# Mutating a nanobody against a Mycolicibacterium cullin

The binder covers a helix, a neighbouring loop and part of a strand on its target, a Mycolicibacterium cullin (an E3 ubiquitin ligase subunit). Acidic side chains cluster around the loop and the start of the helix, while the rest of the helix offers an arginine and nonpolar patches.

Target sequence, possibly a single domain: MDALMNARPFSTEDVALLAKRYRGARGLQRLRTALPLVDGGAESPRETWLRLLFVDAGLPYPTTQYVVLDESGRYVRRLDMVWEEFRVGAEYDGEQHLTSRGQYVLDVQVSRVLQRLGWHVIHVIKEDWPTEVVAEARTALLARGWRPRK

Starting binder, a 124-residue nanobody: QVQLQESGGGLEQAGDSLRLSCAASGLTLSDNAMGWFRQAPGKEREFVAYINRRGRFTYYTNSVKGRFTISRDNAKNTVYLQMNSLKPEDTAVYYCARASDVYEVDEEEEYDYWGQGTQVTVSS

Computed backbone of the complex, before any changes:
């Protein structure tokens, strides 16, 4: 494992740099195969589990590590995965929750901004039932115009 | 034996508010997603509202969005439906229902225990 890849989360720029090193169709296939296996990459094992839960349930493939900007182009939040066309997102909330009042206020403010921008964000915790998580995602997608293909 | 019992129905005027309760016995509601359905005279029973086990996710049929609120108090083993800005078309028997594994939250076939219903009548 590359120690640099374990030191920090991957960004879109990091992926672009790796893609330049793995040029061609064969190189891109190796990159796609390797990225989920690298700790400190685009998503954690919990996020991988959640993405596969949605895909195995017949939902479309989501876009991972999606950055939401407000109307002025200011950073709002990076969502673990989204269905951008429908403005539905999902996050796996970790076991570490900050309980300070300052952090709580910031979380509420971000949620209000996401809602104003039209996002439905599913916040998944380990206590949630997988079938209910799928049901919420499916319900949100259908309400926003997604239609299962034949 | 599992029982769901709705209460709080009655006669109201348009624009009024009413809160329905659904109490359970023989069933721990915290392990279950819950829904409200209603049936108007001469019509099929229709979905009204859904709440998941933890109460974090709710979903409503379009005709009640912004007026009705489903909630739960798992410590009291009870689910509520707060109905504001009532309209005559809200007149129906309201049923509380339990689902254990729901894929389509608005499909009544995915609910396996039902209350006896409580009448809500809204006059002009």
């Amino acid at each position: 494992m590359d120690a640099l890849m374990n030191a920090r989360p991957f960004s879109t720029e990091d992926v672009a740099l790796l893609a330049k090193r793995y040029r061609g169709a064969r190189g891109l296939q190796r990159l796609r195969t390797a990225l989920p296996l690298v700790d400190g990459g685009a998503e954690s094992p919990r996020e991988t589990w959640l993405r596969l839960l949605f895909v195995d349930a017949g939902l479309p493939y989501p876009t991972t590590q999606y950055v939401v900007l407000d109307e002025s182009g200011r950073y709002v939040r990076r969502l673990d995965m989204v269905w951008e066309e429908f403005r539905v997102g999902a996050e796996y909330d970790g076991e570490q929750h900050l309980t300070s009042r300052g952090q709580y206020v910031l979380d509420v403010q971000v949620s209000r901004v996401l809602q104003r921008l039209g996002w439905h964000v599913i916040h998944v915790i380990k206590e949630d039932w997988p079938t209910e998580v799928v049901a919420e995602a499916r319900t949100a997608l259908l309400a926003r115009g997604w239609r299962p293909r034949k | 034996q599992v029982q769901l019992q709705e209460s709080g129905g009655g006669l109201e005027q348009a624009g009024d508010s009413l809160r329905l309760s659904c109490a359970a016995s023989g069933l721990t509601l915290s392990d279950n997603a819950m829904g409200w359905f209603r049936q108007a005279p001469g019509k099929e029973r229709e979905f009204v509202a859904y709440i998941n086990r933890r109460g974090r996710f709710t979903y409503y049929t379009n005709s009640v969005k912004g007026r009705f609120t489903i909630s739960r108090d798992n410590a009291k083993n009870t689910v509520y439906l707060q109905m504001n800005s009532l309209k005559p078309e809200d007149t129906a028997v309201y049923y509380c229902a339990r689902a254990s594994d729901v894929y389509e939250v608005d499909e009544e076939e995915e609910y396996d225990y039902w209350g006896q219903g409580t009448q809500v009548t809204v006059s002009s």

All structures and outcomes here are computed predictions, unverified by measurement. Numbering is sequential along each chain and follows no antibody scheme. Each variant is made from, and compared with, the best design so far, called the incumbent.

## 1. N52S, V102F, Y103F and V105P

With N52S, V102F, Y103F and V105P, the binder is predicted to grip the target far worse. In the incumbent, Tyr103 in CDR3 lies against target Val134 and Arg138, hydrogen bonding to Arg138 and the Ala57 backbone. The other mutated residues only graze the target. The variant has no reliable placement, and no single mutation can be blamed.

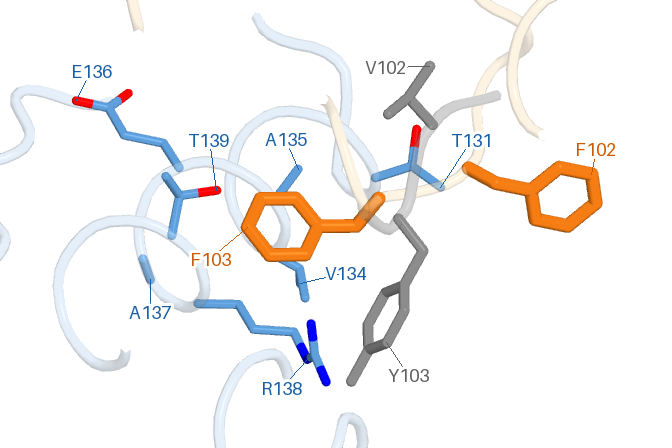
Y103F and V102F overlaid on the incumbent's pose near target Thr131, Ala135 and Arg138, with old side chains gray, new ones orange and target residues blue. Each close-up shows one of several predicted models, with close polar atoms joined by dashes; a bond that most other predictions lack is treated as absent in the text.

## 2. Y50R and Y59D

Once Y50R and Y59D are introduced, the nanobody becomes a far weaker binder in the model. In its CDR2, Tyr50 skims target Glu132 and Tyr59 rests on target Thr139. The variant's position is uncertain, but trading an aromatic contact for a negative charge near an acidic surface may contribute.

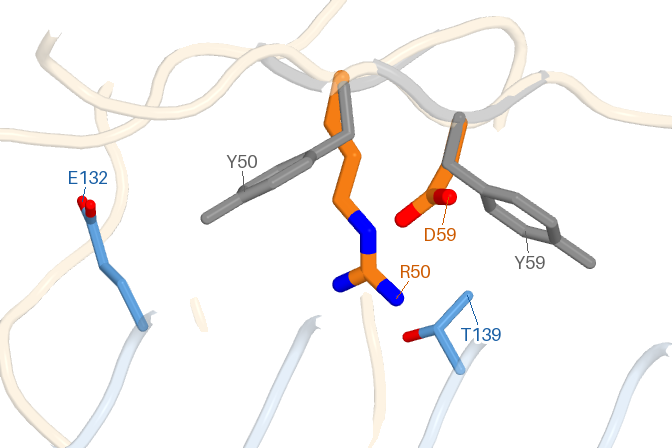
Y59D and Y50R overlaid on the incumbent's pose, with target Glu132 and Thr139.

## 3. R54G

Swap in R54G and predicted binding ends up weaker. Binder Arg54, in CDR2, leans on target Ile125 and forms a salt bridge with Asp128. Glycine keeps no lasting contact, and binder Arg56 also loses its bridge to target Glu136. A long, positive side chain appears to suit this acidic loop.

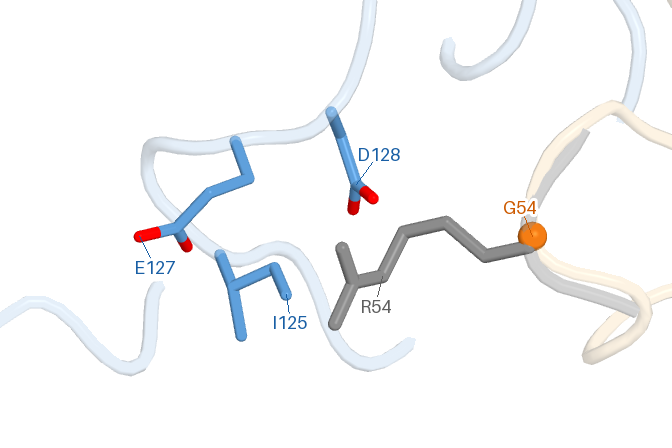
R54G beside target Ile125, Glu127 and Asp128.

## 4. Y103L

Per the model, Y103L probably leaves affinity about the same, so the incumbent stays. Leucine retains the contact with target Val134 but gives up tyrosine's hydrogen bonds and its packing against Arg138. Those interactions seem to add little net benefit here.

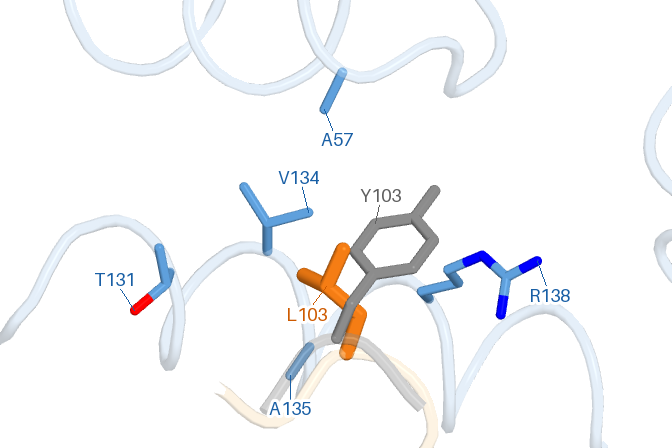
Y103L with target Ala57, Val134 and Arg138.

## 5. D101G and Y103F

The short version for D101G with Y103F: likely far worse binding. Binder Asp101 only brushes target Thr131, and Y103F removes a hydrogen-bonding hydroxyl. The model finds no dependable arrangement for the variant. Because leucine is tolerated at 103, glycine loosening CDR3 is a plausible cause, though it is not tested alone.

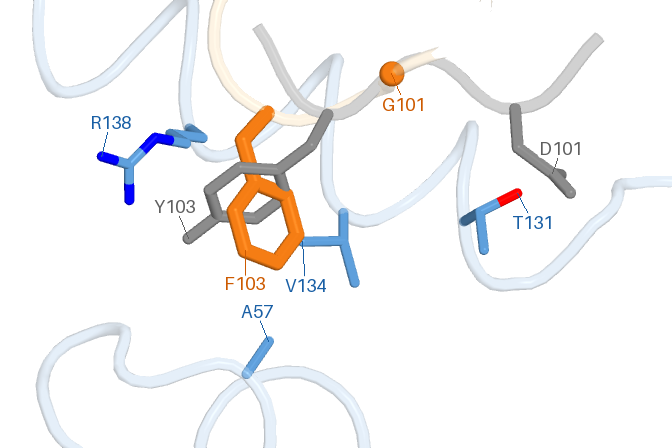
Y103F and D101G with target Ala57, Thr131, Val134 and Arg138.

## 6. F57Y

With F57Y, predicted binding weakens sharply. Binder Phe57, in CDR2, sits against target His120, Glu136 and Thr139, spanning strand and helix. Adding just a hydroxyl leaves the binder without a trustworthy placement. Perhaps the rigid ring holds that polar group where it lacks room or a partner.

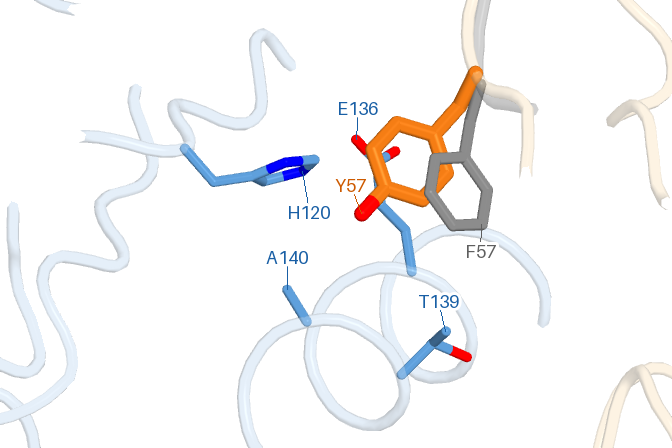
F57Y overlaid on the incumbent's pose, among target His120, Glu136 and Thr139.

## 7. R56Y, F57V, Y59S and Y103D

With R56Y, F57V, Y59S and Y103D, the binder's modelled grip is far worse. It loses Arg56, which pairs with target Asp128 and Glu136, along with the rings that cover the helix around Arg138 and Thr139. No clear binding geometry emerges, and the effects cannot be separated.

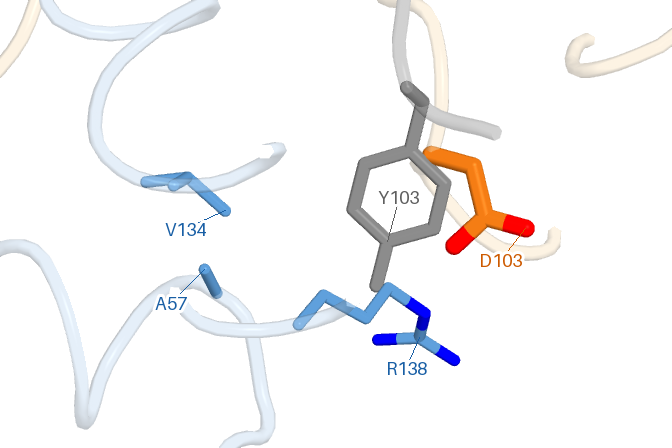
Y103D with target Ala57, Val134 and Arg138.

## 8. A33M

Once A33M is introduced, the nanobody is predicted to bind more tightly, and this variant becomes the incumbent. Binder Ala33, in CDR1, scarcely reaches target Glu132, and methionine makes no persistent contact at this stage. Elsewhere, binder Arg53 gains a hydrogen bond to the target Glu127 backbone, while binder Arg56 loses its bridge to Asp128. The benefit may be indirect, with the larger side chain adjusting how CDR2 sits.

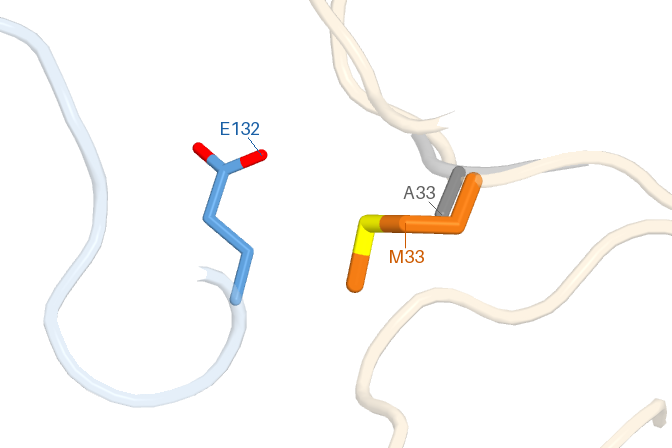
A33M near target Glu132.

## 9. N52L

Swap in N52L and the nanobody ends up a much weaker predicted binder. Its Asn52, in CDR2, lies at the fringe of target Glu132 and Glu136. Leucine cannot offer these carboxylates a side-chain hydrogen bond and may shield them from water. That is a guess, since the variant cannot be placed with confidence.

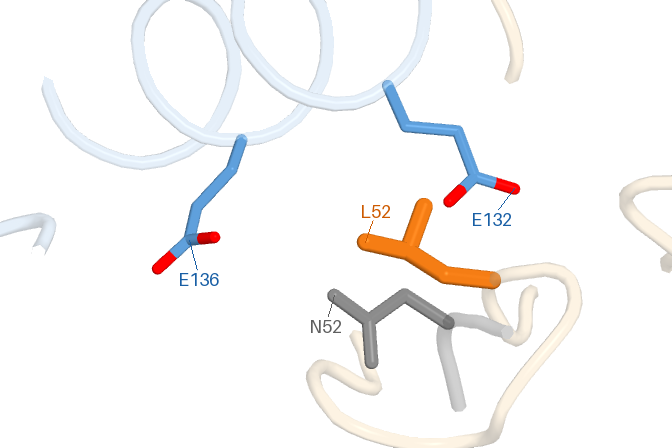
N52L near target Glu132 and Glu136.

## 10. V105H

Per the model, V105H probably lowers affinity a great deal. Binder Val105, in CDR3, now rests against target Thr139, whereas the histidine variant finds no convincing fit. A broad, polar ring may suit this helix face less well than an aliphatic group.

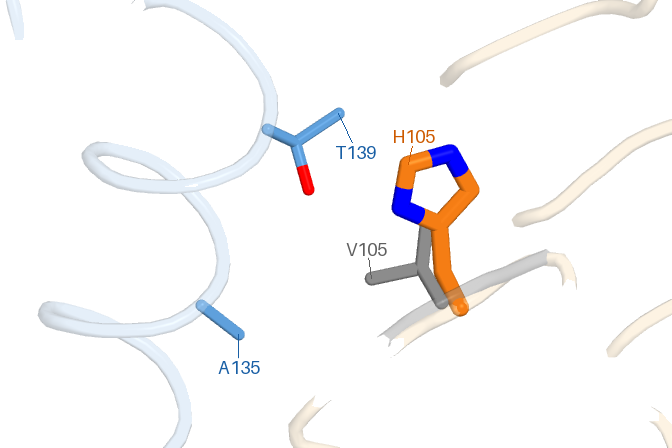
V105H overlaid on the incumbent's pose, with target Ala135 and Thr139.

## 11. F57R

The short version for F57R: likely better binding, and the mutation is carried forward. In place of phenylalanine's packing, Arg57 forms salt bridges with target Asp128 and Glu136 and a hydrogen bond to the His123 backbone. Unlike tyrosine, arginine is flexible and charged, which may let it reach suitable partners.

The binder also shifts. Its Asn52 engages target Glu132, and its Arg54 replaces Arg53 in bonding to the target Glu127 backbone. Binder Asp101 loses its hold on target Thr131.

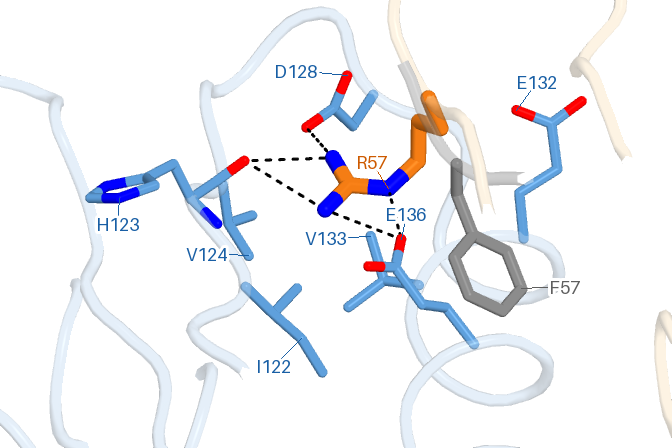
F57R with target His123, Asp128 and Glu136.

## 12. V102I and V105I

With V102I and V105I, computed binding improves, and both join the incumbent. Each adds one carbon to CDR3. Binder residue 102 still only grazes target Thr131 and Ala135. Binder Ile105 keeps valine's contacts with target Ala135 and Thr139, including a backbone hydrogen bond to the latter, and also reaches Glu136. Fuller packing at 105 could explain the gain, but neither mutation is isolated.

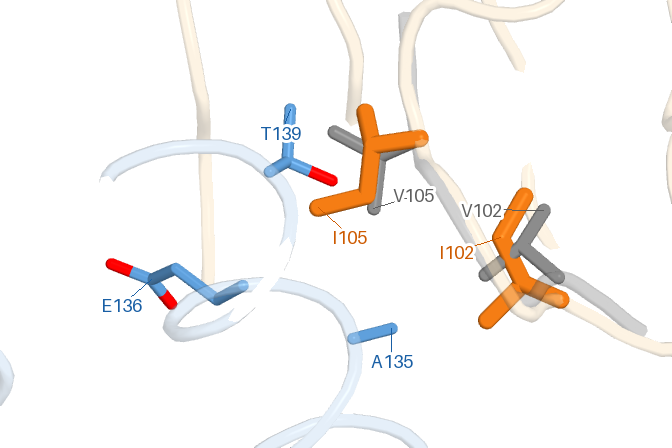
V105I and V102I with target Ala135, Glu136 and Thr139.

## 13. R56T, R57F, Y103F and E104Y

With R56T, R57F, Y103F and E104Y, the binder is expected to grip better, making this the new incumbent. Both arginines give up their bonds to target His123 and Asp128. Binder Thr56 has no stable contact, while the restored Phe57 again lies against target His120, Glu136 and Thr139. In CDR3, Phe103 keeps the packing and backbone hydrogen bond with target Arg138, and Tyr104 meets Arg138 and Leu142 as glutamate does in the previous design.

The pose moves again. Binder Asp31 reaches target Trp129, and binder Arg53 gains hydrogen bonds with Glu127 and Glu132. Binder Asn52 and Tyr59 release target Glu132 and His120, respectively. Aromatic packing may outweigh the lost salt bridges, but the credit belongs to the whole set.

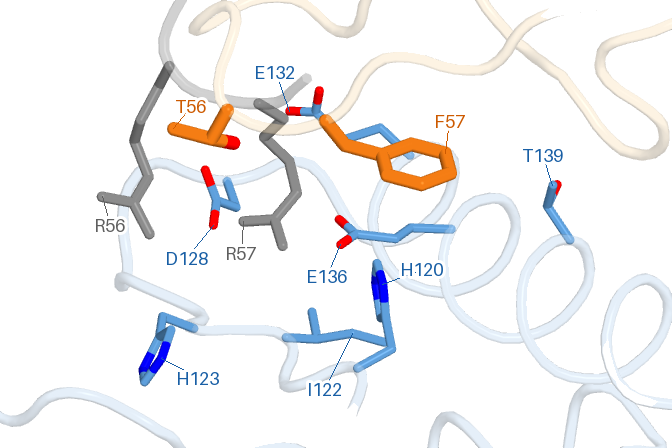
R57F and R56T with target His120, His123, Asp128, Glu136 and Thr139.

## 14. I102V and F103Y

Once I102V and F103Y are introduced, predicted binding becomes weaker. These reversions preserve the backbone hydrogen bonds to target Thr131 and Arg138 and the packing against Arg138. The local contacts therefore do not explain the decline, although binder Asp31 does lose touch with target Trp129.

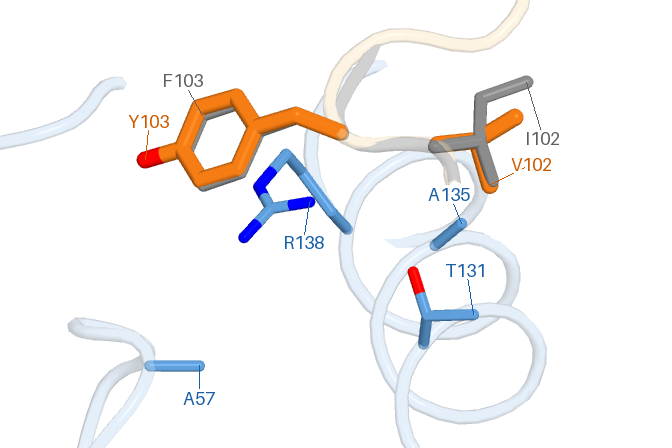
F103Y and I102V with target Thr131, Ala135 and Arg138.

## 15. R54Y

Swap in R54Y and the binder ends up far weaker in the model, with no well-defined pose. Its Arg54 bonds to the target His123 backbone, lies along Ile125 and pairs with Asp128. Tyrosine supplies bulk but cannot form that salt bridge. Together with R54G, this suggests that arginine's charge and reach matter.

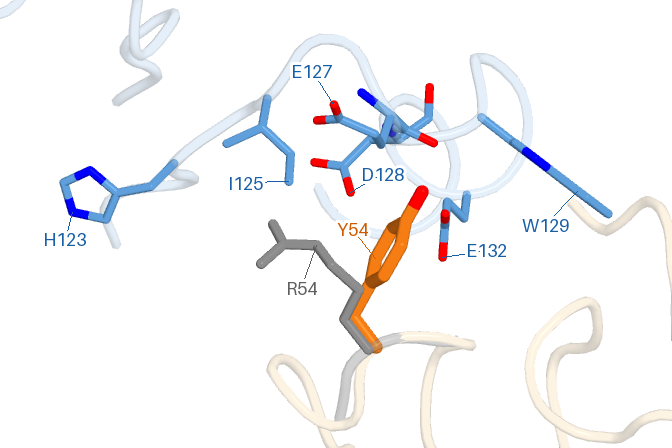
R54Y overlaid on the incumbent's pose, with target His123, Ile125 and Asp128.

## 16. M33R, R53Y, R54F and Y104M

Per the model, combining M33R, R53Y, R54F and Y104M probably lowers affinity severely. In the incumbent, Met33 now touches target Glu132, and Arg53 rests on target Trp129 while pairing with Glu132. The variant replaces both, along with Arg54 and the Tyr104 ring, and its placement is unresolved. Losing Arg54 might be enough, given the single mutations there, but the individual contributions are unknown.

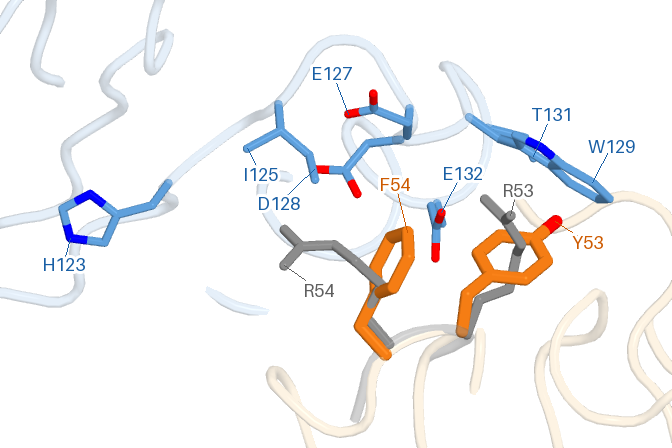
R53Y and R54F overlaid on the incumbent's pose, with target Asp128, Trp129 and Glu132.

## The final design and what the target wants

The best design is variant 13, predicted to bind far better than the start. It carries A33M, R56T, V102I, Y103F, E104Y and V105I.

Final sequence: QVQLQESGGGLEQAGDSLRLSCAASGLTLSDNMMGWFRQAPGKEREFVAYINRRGTFTYYTNSVKGRFTISRDNAKNTVYLQMNSLKPEDTAVYYCARASDIFYIDEEEEYDYWGQGTQVTVSS

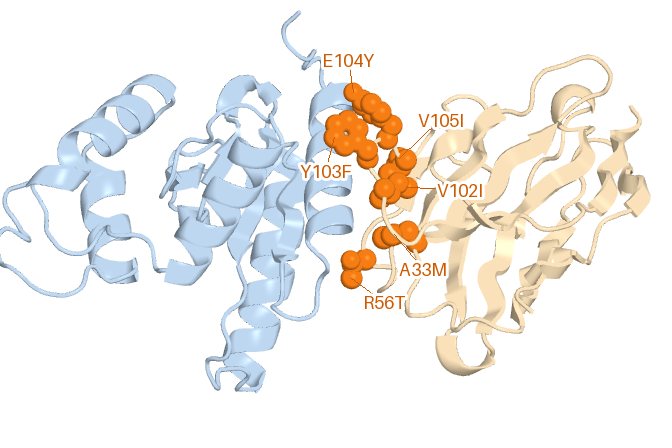
The whole final complex, with the target pale blue, the binder pale orange and side chains that differ from the start as orange spheres.

The predictions favor positive charge facing the target's acidic patch, with binder Arg54 at Asp128 and binder Arg53 at Glu132. The evidence is firmest for Arg54, while Arg56 can be given up in the final combination. Binder position 57 accepts phenylalanine for packing or arginine for salt bridges, and methionine is favored at 33, possibly as a support for CDR2.

Along the target helix from Thr131 to Ala143, the model favors aromatic and aliphatic side chains: binder Tyr59, Ile102, Phe103, Tyr104 and Ile105, with hydrogen bonds from Asp101 and the CDR3 backbone. Most of these preferences rest on combined mutations.

The predictions argue against glycine or tyrosine at binder position 54, leucine at 52, tyrosine at 57 and histidine at 105. They also disfavor stripping several aromatic contacts at once and, less certainly, placing glycine at 101.